The target was the protein component of bacterial ribonuclease P, an enzyme that trims precursor transfer RNAs.

Target sequence: MKSIYRLKKNYQYNYVYKHSQSVADNYFVLLYTKSNVKQTKFGFSVSKKFGHAVQRNRIRRQMKAAVSGLIDEVKCGYNAIFIPRKSEPYDYATIVDSFRKLLARAEMLQ

Starting nanobody: EVQLVESGGGLVQAGGSLRLSCVASGISSDLLLAAWYRQPPGNERDWVATIGAGDTDYADSVKGRFTVSRDNAKNTLYLQMNSLEPEDTATYYCWDILLGIWGQGTLVTVSS

This is the structural model for those sequences.
Amino acid sequence: MKSIYRLKKNYQYNYVYKHSQSVADNYFVLLYTKSNVKQTKFGFSVSKKFGHAVQRNRIRRQMKAAVSGLIDEVKCGYNAIFIPRKSEPYDYATIVDSFRKLLARAEMLQ
Amino acid sequence: EVQLVESGGGLVQAGGSLRLSCVASGISSDLLLAAWYRQPPGNERDWVATIGAGDTDYADSVKGRFTVSRDNAKNTLYLQMNSLEPEDTATYYCWDILLGIWGQGTLVTVSS
Repeated sequence: MKSIYRLKKNYQYNYVYKHSQSVADNYFVLLYTKSNVKQTKFGFSVSKKFGHAVQRNRIRRQMKAAVSGLIDEVKCGYNAIFIPRKSEPYDYATIVDSFRKLLARAEMLQ
Repeated sequence: EVQLVESGGGLVQAGGSLRLSCVASGISSDLLLAAWYRQPPGNERDWVATIGAGDTDYADSVKGRFTVSRDNAKNTLYLQMNSLEPEDTATYYCWDILLGIWGQGTLVTVSS
């Protein structure tokens, strides 16, 4: 995923945690807030309780790929974080479907 | 050691009400970002409600009947459940979204 679309710094994550709106389903929570920056930026927050390091790294890679595939459909001007719920292993199609539906509910799709 | 403990479940007739509580113990959970899920017998956990820093959101099946709230002074999450239906029968779990911690659950049984 291109660096211009990523939240990277702890203070950016903390701002979203404290000021965001939220939508959720059985698989993910999406936190989102309007921002002053042009480009919408995405973060990914995976707790230690999600699983072991291999499992956490796998879901991070899958989430980044899902956002990269959807980025052209997303409105500008947001900061957002996806947070996975620990559940059964997901396939990639389930992740993309959930992300699109959550972004639509957040009114973040063009 | 951080724990979430749900309480307030029980047997109730259809049309009745229950209020569930989820108390966070320990120093690392503040329930700032929290959710309620439920697991009907023999099924997966389904999302019920989310409470964030400034908003709440609900599954369509519970909108208008359930209300999530938080008491920050008591570090407690609540779920007020009104107009209960047999389909609401489930074990109800609270979830600290950032820590990823689940409670042990409280059983709600709605009889017709």

Numbering ran sequentially along each chain, not by an antibody scheme. The site spanned the target's helix around Tyr17, the strand and loop from Gln21 to Asn26, and a surface including Val29, Leu31 and Ile83, flanked by Lys49, Arg85 and Arg105. Every structure and binding verdict here came from computation rather than experiment. Each mutant was built on, and compared with, the best design so far, called the reference.

## Mutant 1: position 55

The predicted call for asparagine in place of Asp55, in CDR2, was that binding went up. Both residues lay against target Gln21 and hydrogen-bonded to Ser22, including its backbone. Binder Gly54 gained a backbone-to-backbone hydrogen bond with target Ser20, so the neutral amide may have seated the loop better. This became the reference.

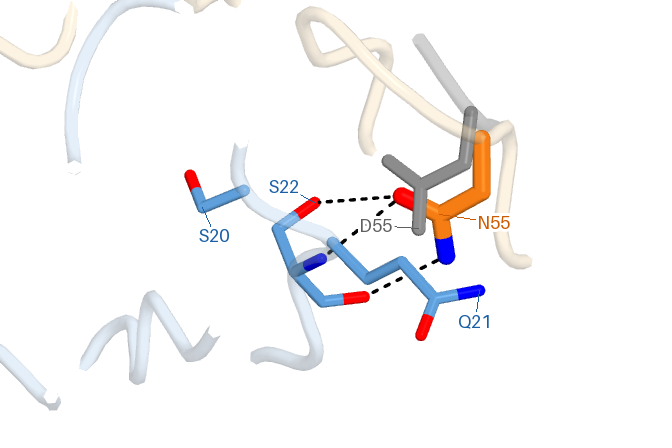
Asparagine (orange) in place of Asp55 (gray), with target Ser20, Gln21 and Ser22 (blue). Dashes in these pictures mark polar contacts in a single prediction; the description keeps to bonds found in a majority of the models.

## Mutant 2: positions 33 and 52

With histidine in place of Leu33 (CDR1) and asparagine in place of Gly52 (CDR2), the modelled interaction was strongly disfavoured. His33 bonded to the backbone of target Tyr17 but lacked leucine's contact with Leu31. Asn52 bonded to target Ser20, while binder Gly54 lost its bond there and Ala53 left target Lys18. The pairing left individual blame unresolved.

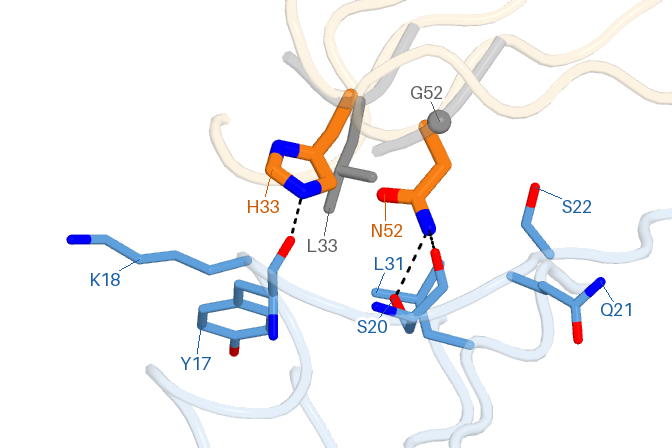
Histidine in place of Leu33 and asparagine in place of Gly52, with target Tyr17, Ser20, Ser22 and Leu31.

## Mutant 3: position 52

Asparagine in place of Gly52 was logged alone, and predicted affinity worsened greatly. Glycine had only grazed target Ser22. Asparagine bonded to target Ser20, but binder Leu33, Ala53 and Asn55 lost contacts with target Tyr17, Lys18 and Ser22, respectively. A side chain here probably displaced its neighbours.

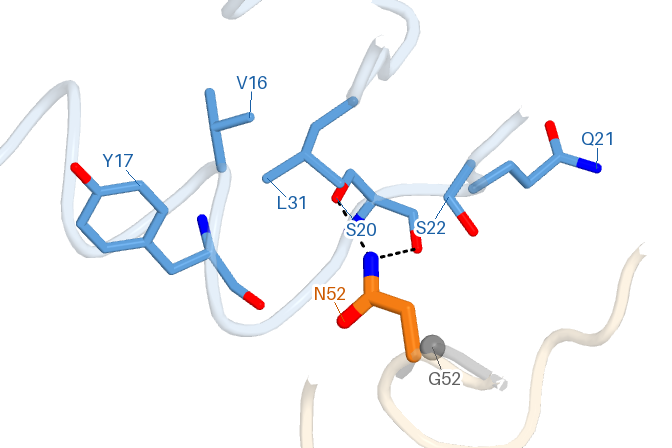
Asparagine in place of Gly52, with target Tyr17, Ser20, Gln21 and Ser22.

## Mutant 4: position 57

The change was proline in place of Asp57, in CDR2, and the computed verdict was strongly destabilizing for binding. Aspartate's salt bridge with target Arg105 gave way to glancing contact with Ser22 and Val23. Binder Trp47 also left that arginine, suggesting that the charge pair anchored this edge.

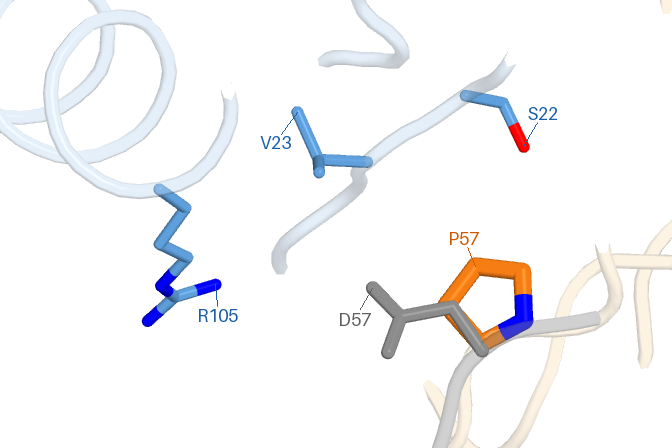
Proline in place of Asp57, with target Ser22, Val23 and Arg105.

## Mutant 5: position 54

For tryptophan in place of Gly54, in CDR2, the call was essentially flat predicted binding. The ring rested on target His19 and Ser20, but glycine's backbone bond to Ser20 disappeared, perhaps an even trade. The reference kept glycine.

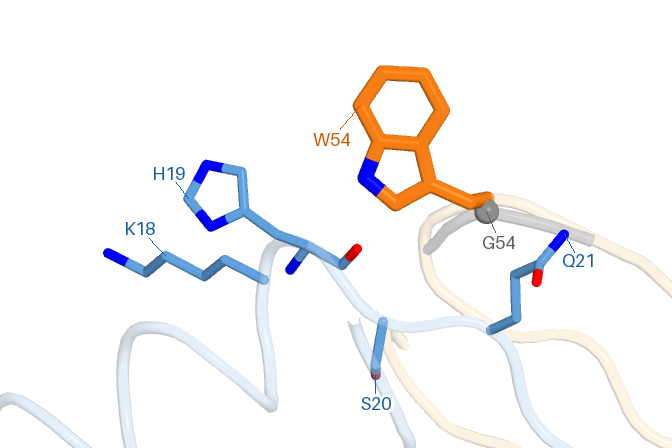
Tryptophan in place of Gly54, with target Lys18, His19, Ser20 and Gln21.

## Mutant 6: position 53

With isoleucine in place of Ala53, in CDR2, the predicted interaction was heavily disfavoured. Alanine had touched target Lys18 and His19, whereas isoleucine met only Lys18, and binder Glu44 came near the like-charged target Glu88. The branched side chain probably fitted poorly against the helix.

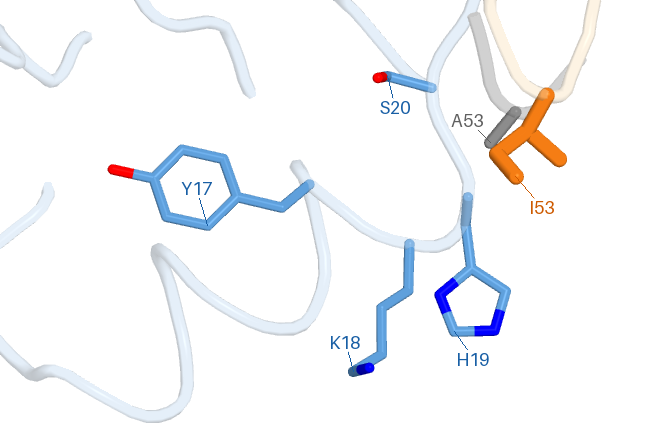
Isoleucine in place of Ala53, with target Tyr17, Lys18, His19 and Ser20.

## Mutant 7: positions 33 and 99

Glycine in place of Leu33 and valine in place of Leu99 (CDR3) were logged together, and modelled affinity worsened sharply. Val99 gained a backbone bond to target Ser47, which leucine had only brushed. Gly33 made no lasting contact, and losing hydrophobic packing on target Tyr17 and Leu31 was a plausible cause, though not an isolated one.

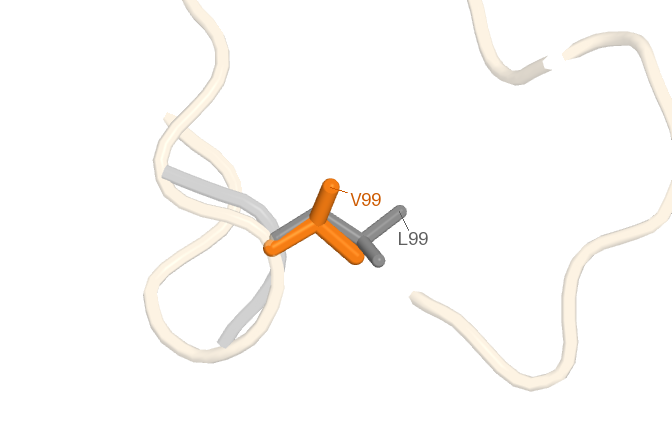
Valine in place of Leu99, with no target residue near enough to draw.

## Mutant 8: position 55

Serine in place of Asn55 received a predicted verdict of destabilizing for binding. It still touched target Gln21 but seemed too short to bond to Ser22. The backbone bond between binder Gly54 and target Ser20 also went.

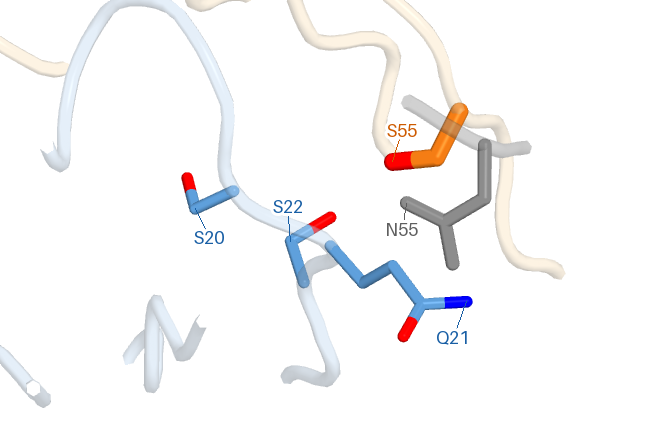
Serine in place of Asn55, with target Ser20, Gln21 and Ser22.

## Mutant 9: position 98

The computed call for phenylalanine in place of Leu98, in CDR3, was that binding went far down. Both side chains leaned on target Tyr17. Binder Glu44 approached target Glu88, a possible repulsion, but the contacts did not clearly explain so large a loss.

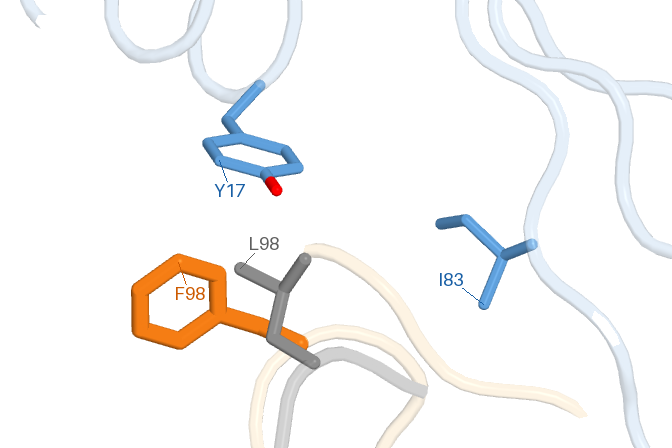
Phenylalanine in place of Leu98, with target Tyr17 and Ile83.

## Mutant 10: position 55

With histidine in place of Asn55, the modelled interaction was disfavoured. The ring touched target Gln21 and Ser22 but kept only the bond to Ser22's backbone, and binder Gly54 lost its bond to target Ser20. Of the residues tried here, only asparagine supported that neighbouring bond, possibly explaining its advantage.

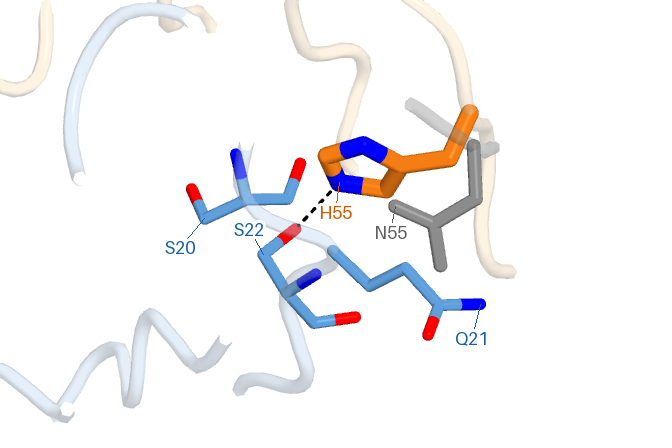
Histidine in place of Asn55, with target Ser20, Gln21 and Ser22.

## Mutant 11: position 53

Proline in place of Ala53 was logged, and predicted affinity improved. Contacts with target Lys18 and His19 were unchanged and offered no explanation. The compact ring may have stiffened the loop in a useful shape without isoleucine's protruding bulk. This became the reference.

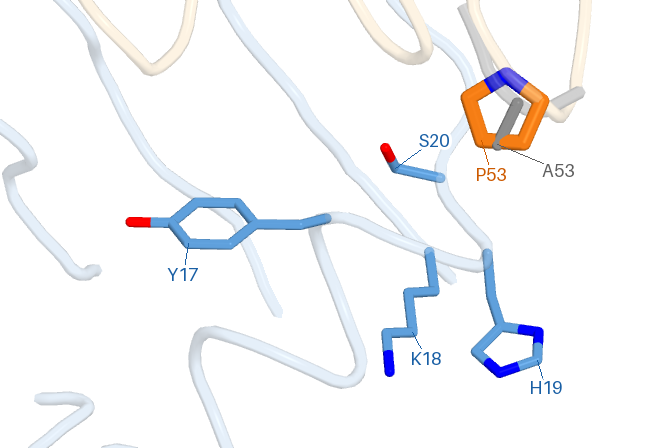
Proline in place of Ala53, with target Tyr17, Lys18, His19 and Ser20.

## Mutant 12: position 97

The change was aspartate in place of Ile97, in CDR3, and the modelled verdict was severely destabilizing for binding. Packing on target Val29 and Ile83 gave way to a salt bridge with Arg85. CDR1 contacts shifted, and binder Tyr37 lost its bond to the backbone of target Asp25. The charge pair apparently could not replace hydrophobic cover.

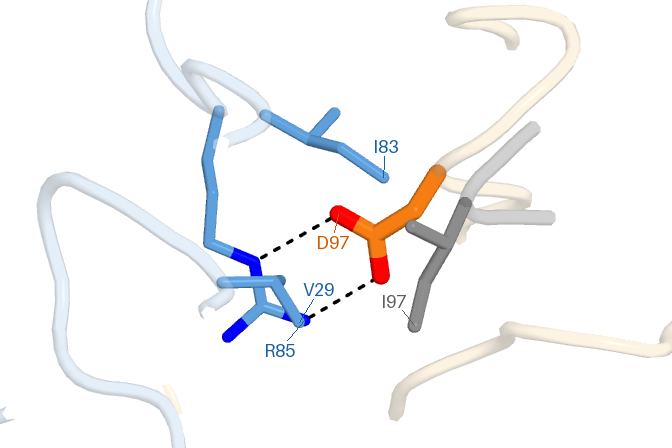
Aspartate in place of Ile97, with target Val29, Ile83 and Arg85.

## Mutant 13: positions 54 and 100

For arginine in place of Gly54 with asparagine in place of Gly100 (CDR3), the predicted call was that binding rose. Arg54 kept the backbone bond to target Ser20, added a bond to His19's backbone, and lay along His19, Ser20 and Gln21. Asn100 bonded to target Ser47 and rested on Lys49, both of which glycine had merely skimmed. Neither mutation could be credited alone, and both entered the reference.

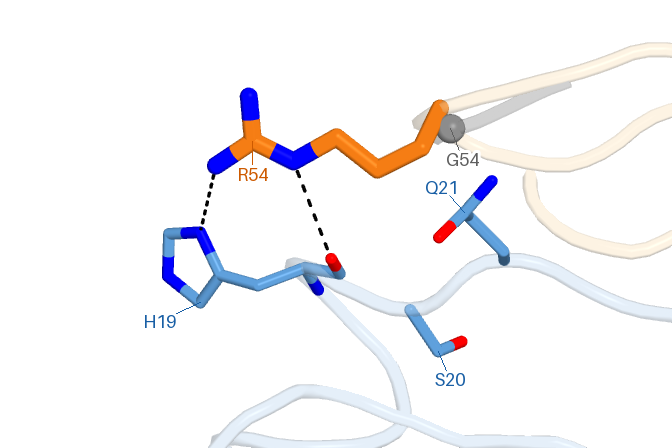
Arginine in place of Gly54, with target His19, Ser20 and Gln21.

## Mutant 14: position 52

With asparagine in place of Gly52 on this newer reference, the computed interaction was disfavoured. This time asparagine touched target Gln21 and bonded to Ser22, while binder Pro53 lost target His19. Crowding within the loop again seemed likely.

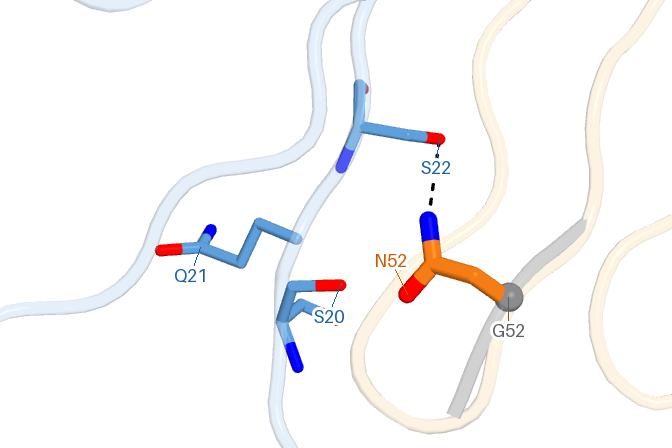
Asparagine in place of Gly52, with target Ser20, Gln21 and Ser22.

## Mutant 15: positions 52 and 95

Glutamine in place of Gly52 and aspartate in place of Trp95 (CDR3) were logged together, and predicted affinity worsened greatly. Gln52 bonded to target Ser20 and Ser22, and Asp95 traded packing on target Val29 and Arg85 for a salt bridge with Arg85. Binder Leu33 and Tyr37 left target Tyr17 and Arg85, respectively. Either mutation could have been responsible.

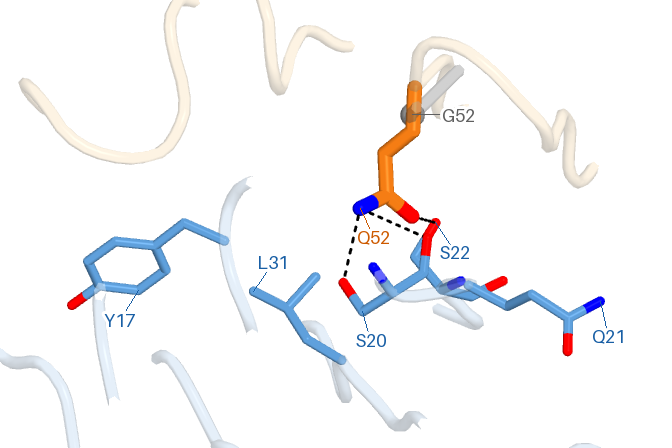
Glutamine in place of Gly52, with target Tyr17, Ser20, Gln21 and Ser22.

## Mutant 16: position 57

Tyrosine in place of Asp57 drew a computed verdict of strongly destabilizing for binding. The complex could not be modelled reliably, so its contacts were unknown. Like proline, tyrosine lacked the charge to pair with target Arg105, a likely shared cause.

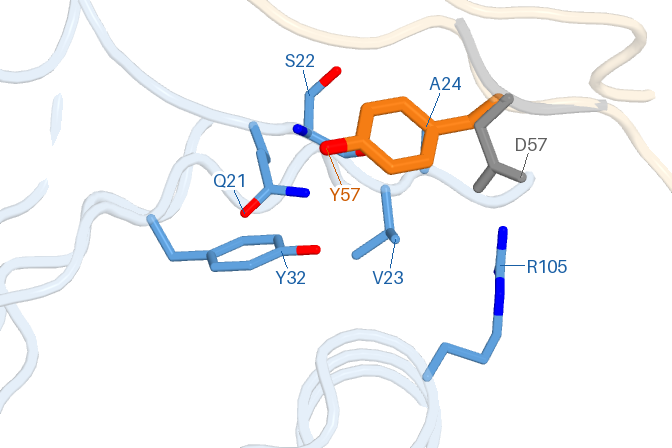
Tyrosine in place of Asp57, overlaid on the reference pose, with target Ser22, Val23 and Arg105.

## Mutant 17: position 97

The call for valine in place of Ile97 was that predicted binding stayed about flat. Valine still covered target Val29 and Ile83, although binder Leu33 lost target Tyr17. Unlike aspartate, it kept the hydrophobic character that seemed to matter here. The reference kept isoleucine.

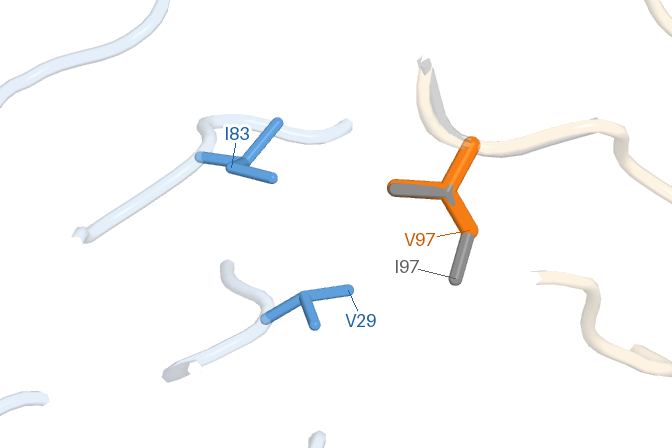
Valine in place of Ile97, with target Val29 and Ile83.

## What the target wanted

The best design was mutant 13, carrying Pro53, Arg54, Asn55 and Asn100. Its predicted binding far exceeded that of the start, and its interface was modelled with confidence.

Final sequence: EVQLVESGGGLVQAGGSLRLSCVASGISSDLLLAAWYRQPPGNERDWVATIGPRNTDYADSVKGRFTVSRDNAKNTLYLQMNSLEPEDTATYYCWDILLNIWGQGTLVTVSS

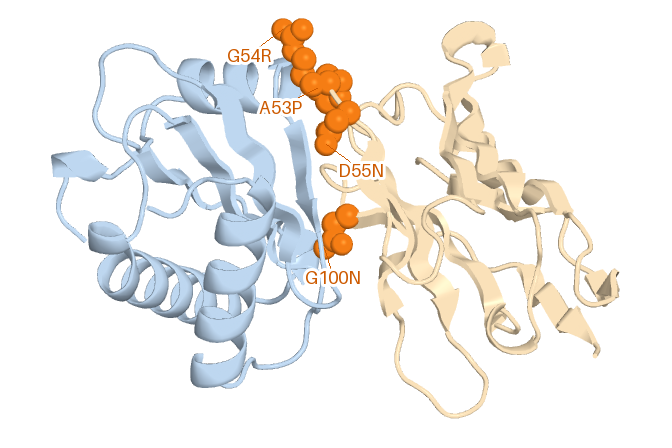
The final complex, with the target pale blue, the binder pale orange and side chains differing from the start as orange spheres.

The predictions favoured hydrophobic binder residues over the target's Tyr17, Val29, Leu31 and Ile83: isoleucine or valine at 97, leucine rather than phenylalanine at 98, and probably Leu33 and Trp95, which were changed only in pairs. Binder framework residues Tyr37, Asp46, Trp47 and Trp102 added contacts around target Asp25, Asn26 and Arg85, but went untested.

In CDR2, the predictions favoured glycine at 52, compact proline at 53, asparagine at 55 and aspartate at 57, opposite target Arg105. Binder position 54 tolerated bulk, and arginine there was favoured jointly with Asn100 beside target Ser47 and Lys49.

They argued against a side chain at binder position 52, branched bulk at 53, serine or histidine at 55, and removing the charge at 57. New hydrogen bonds or salt bridges repeatedly failed to improve predicted binding when they came at the cost of existing packing.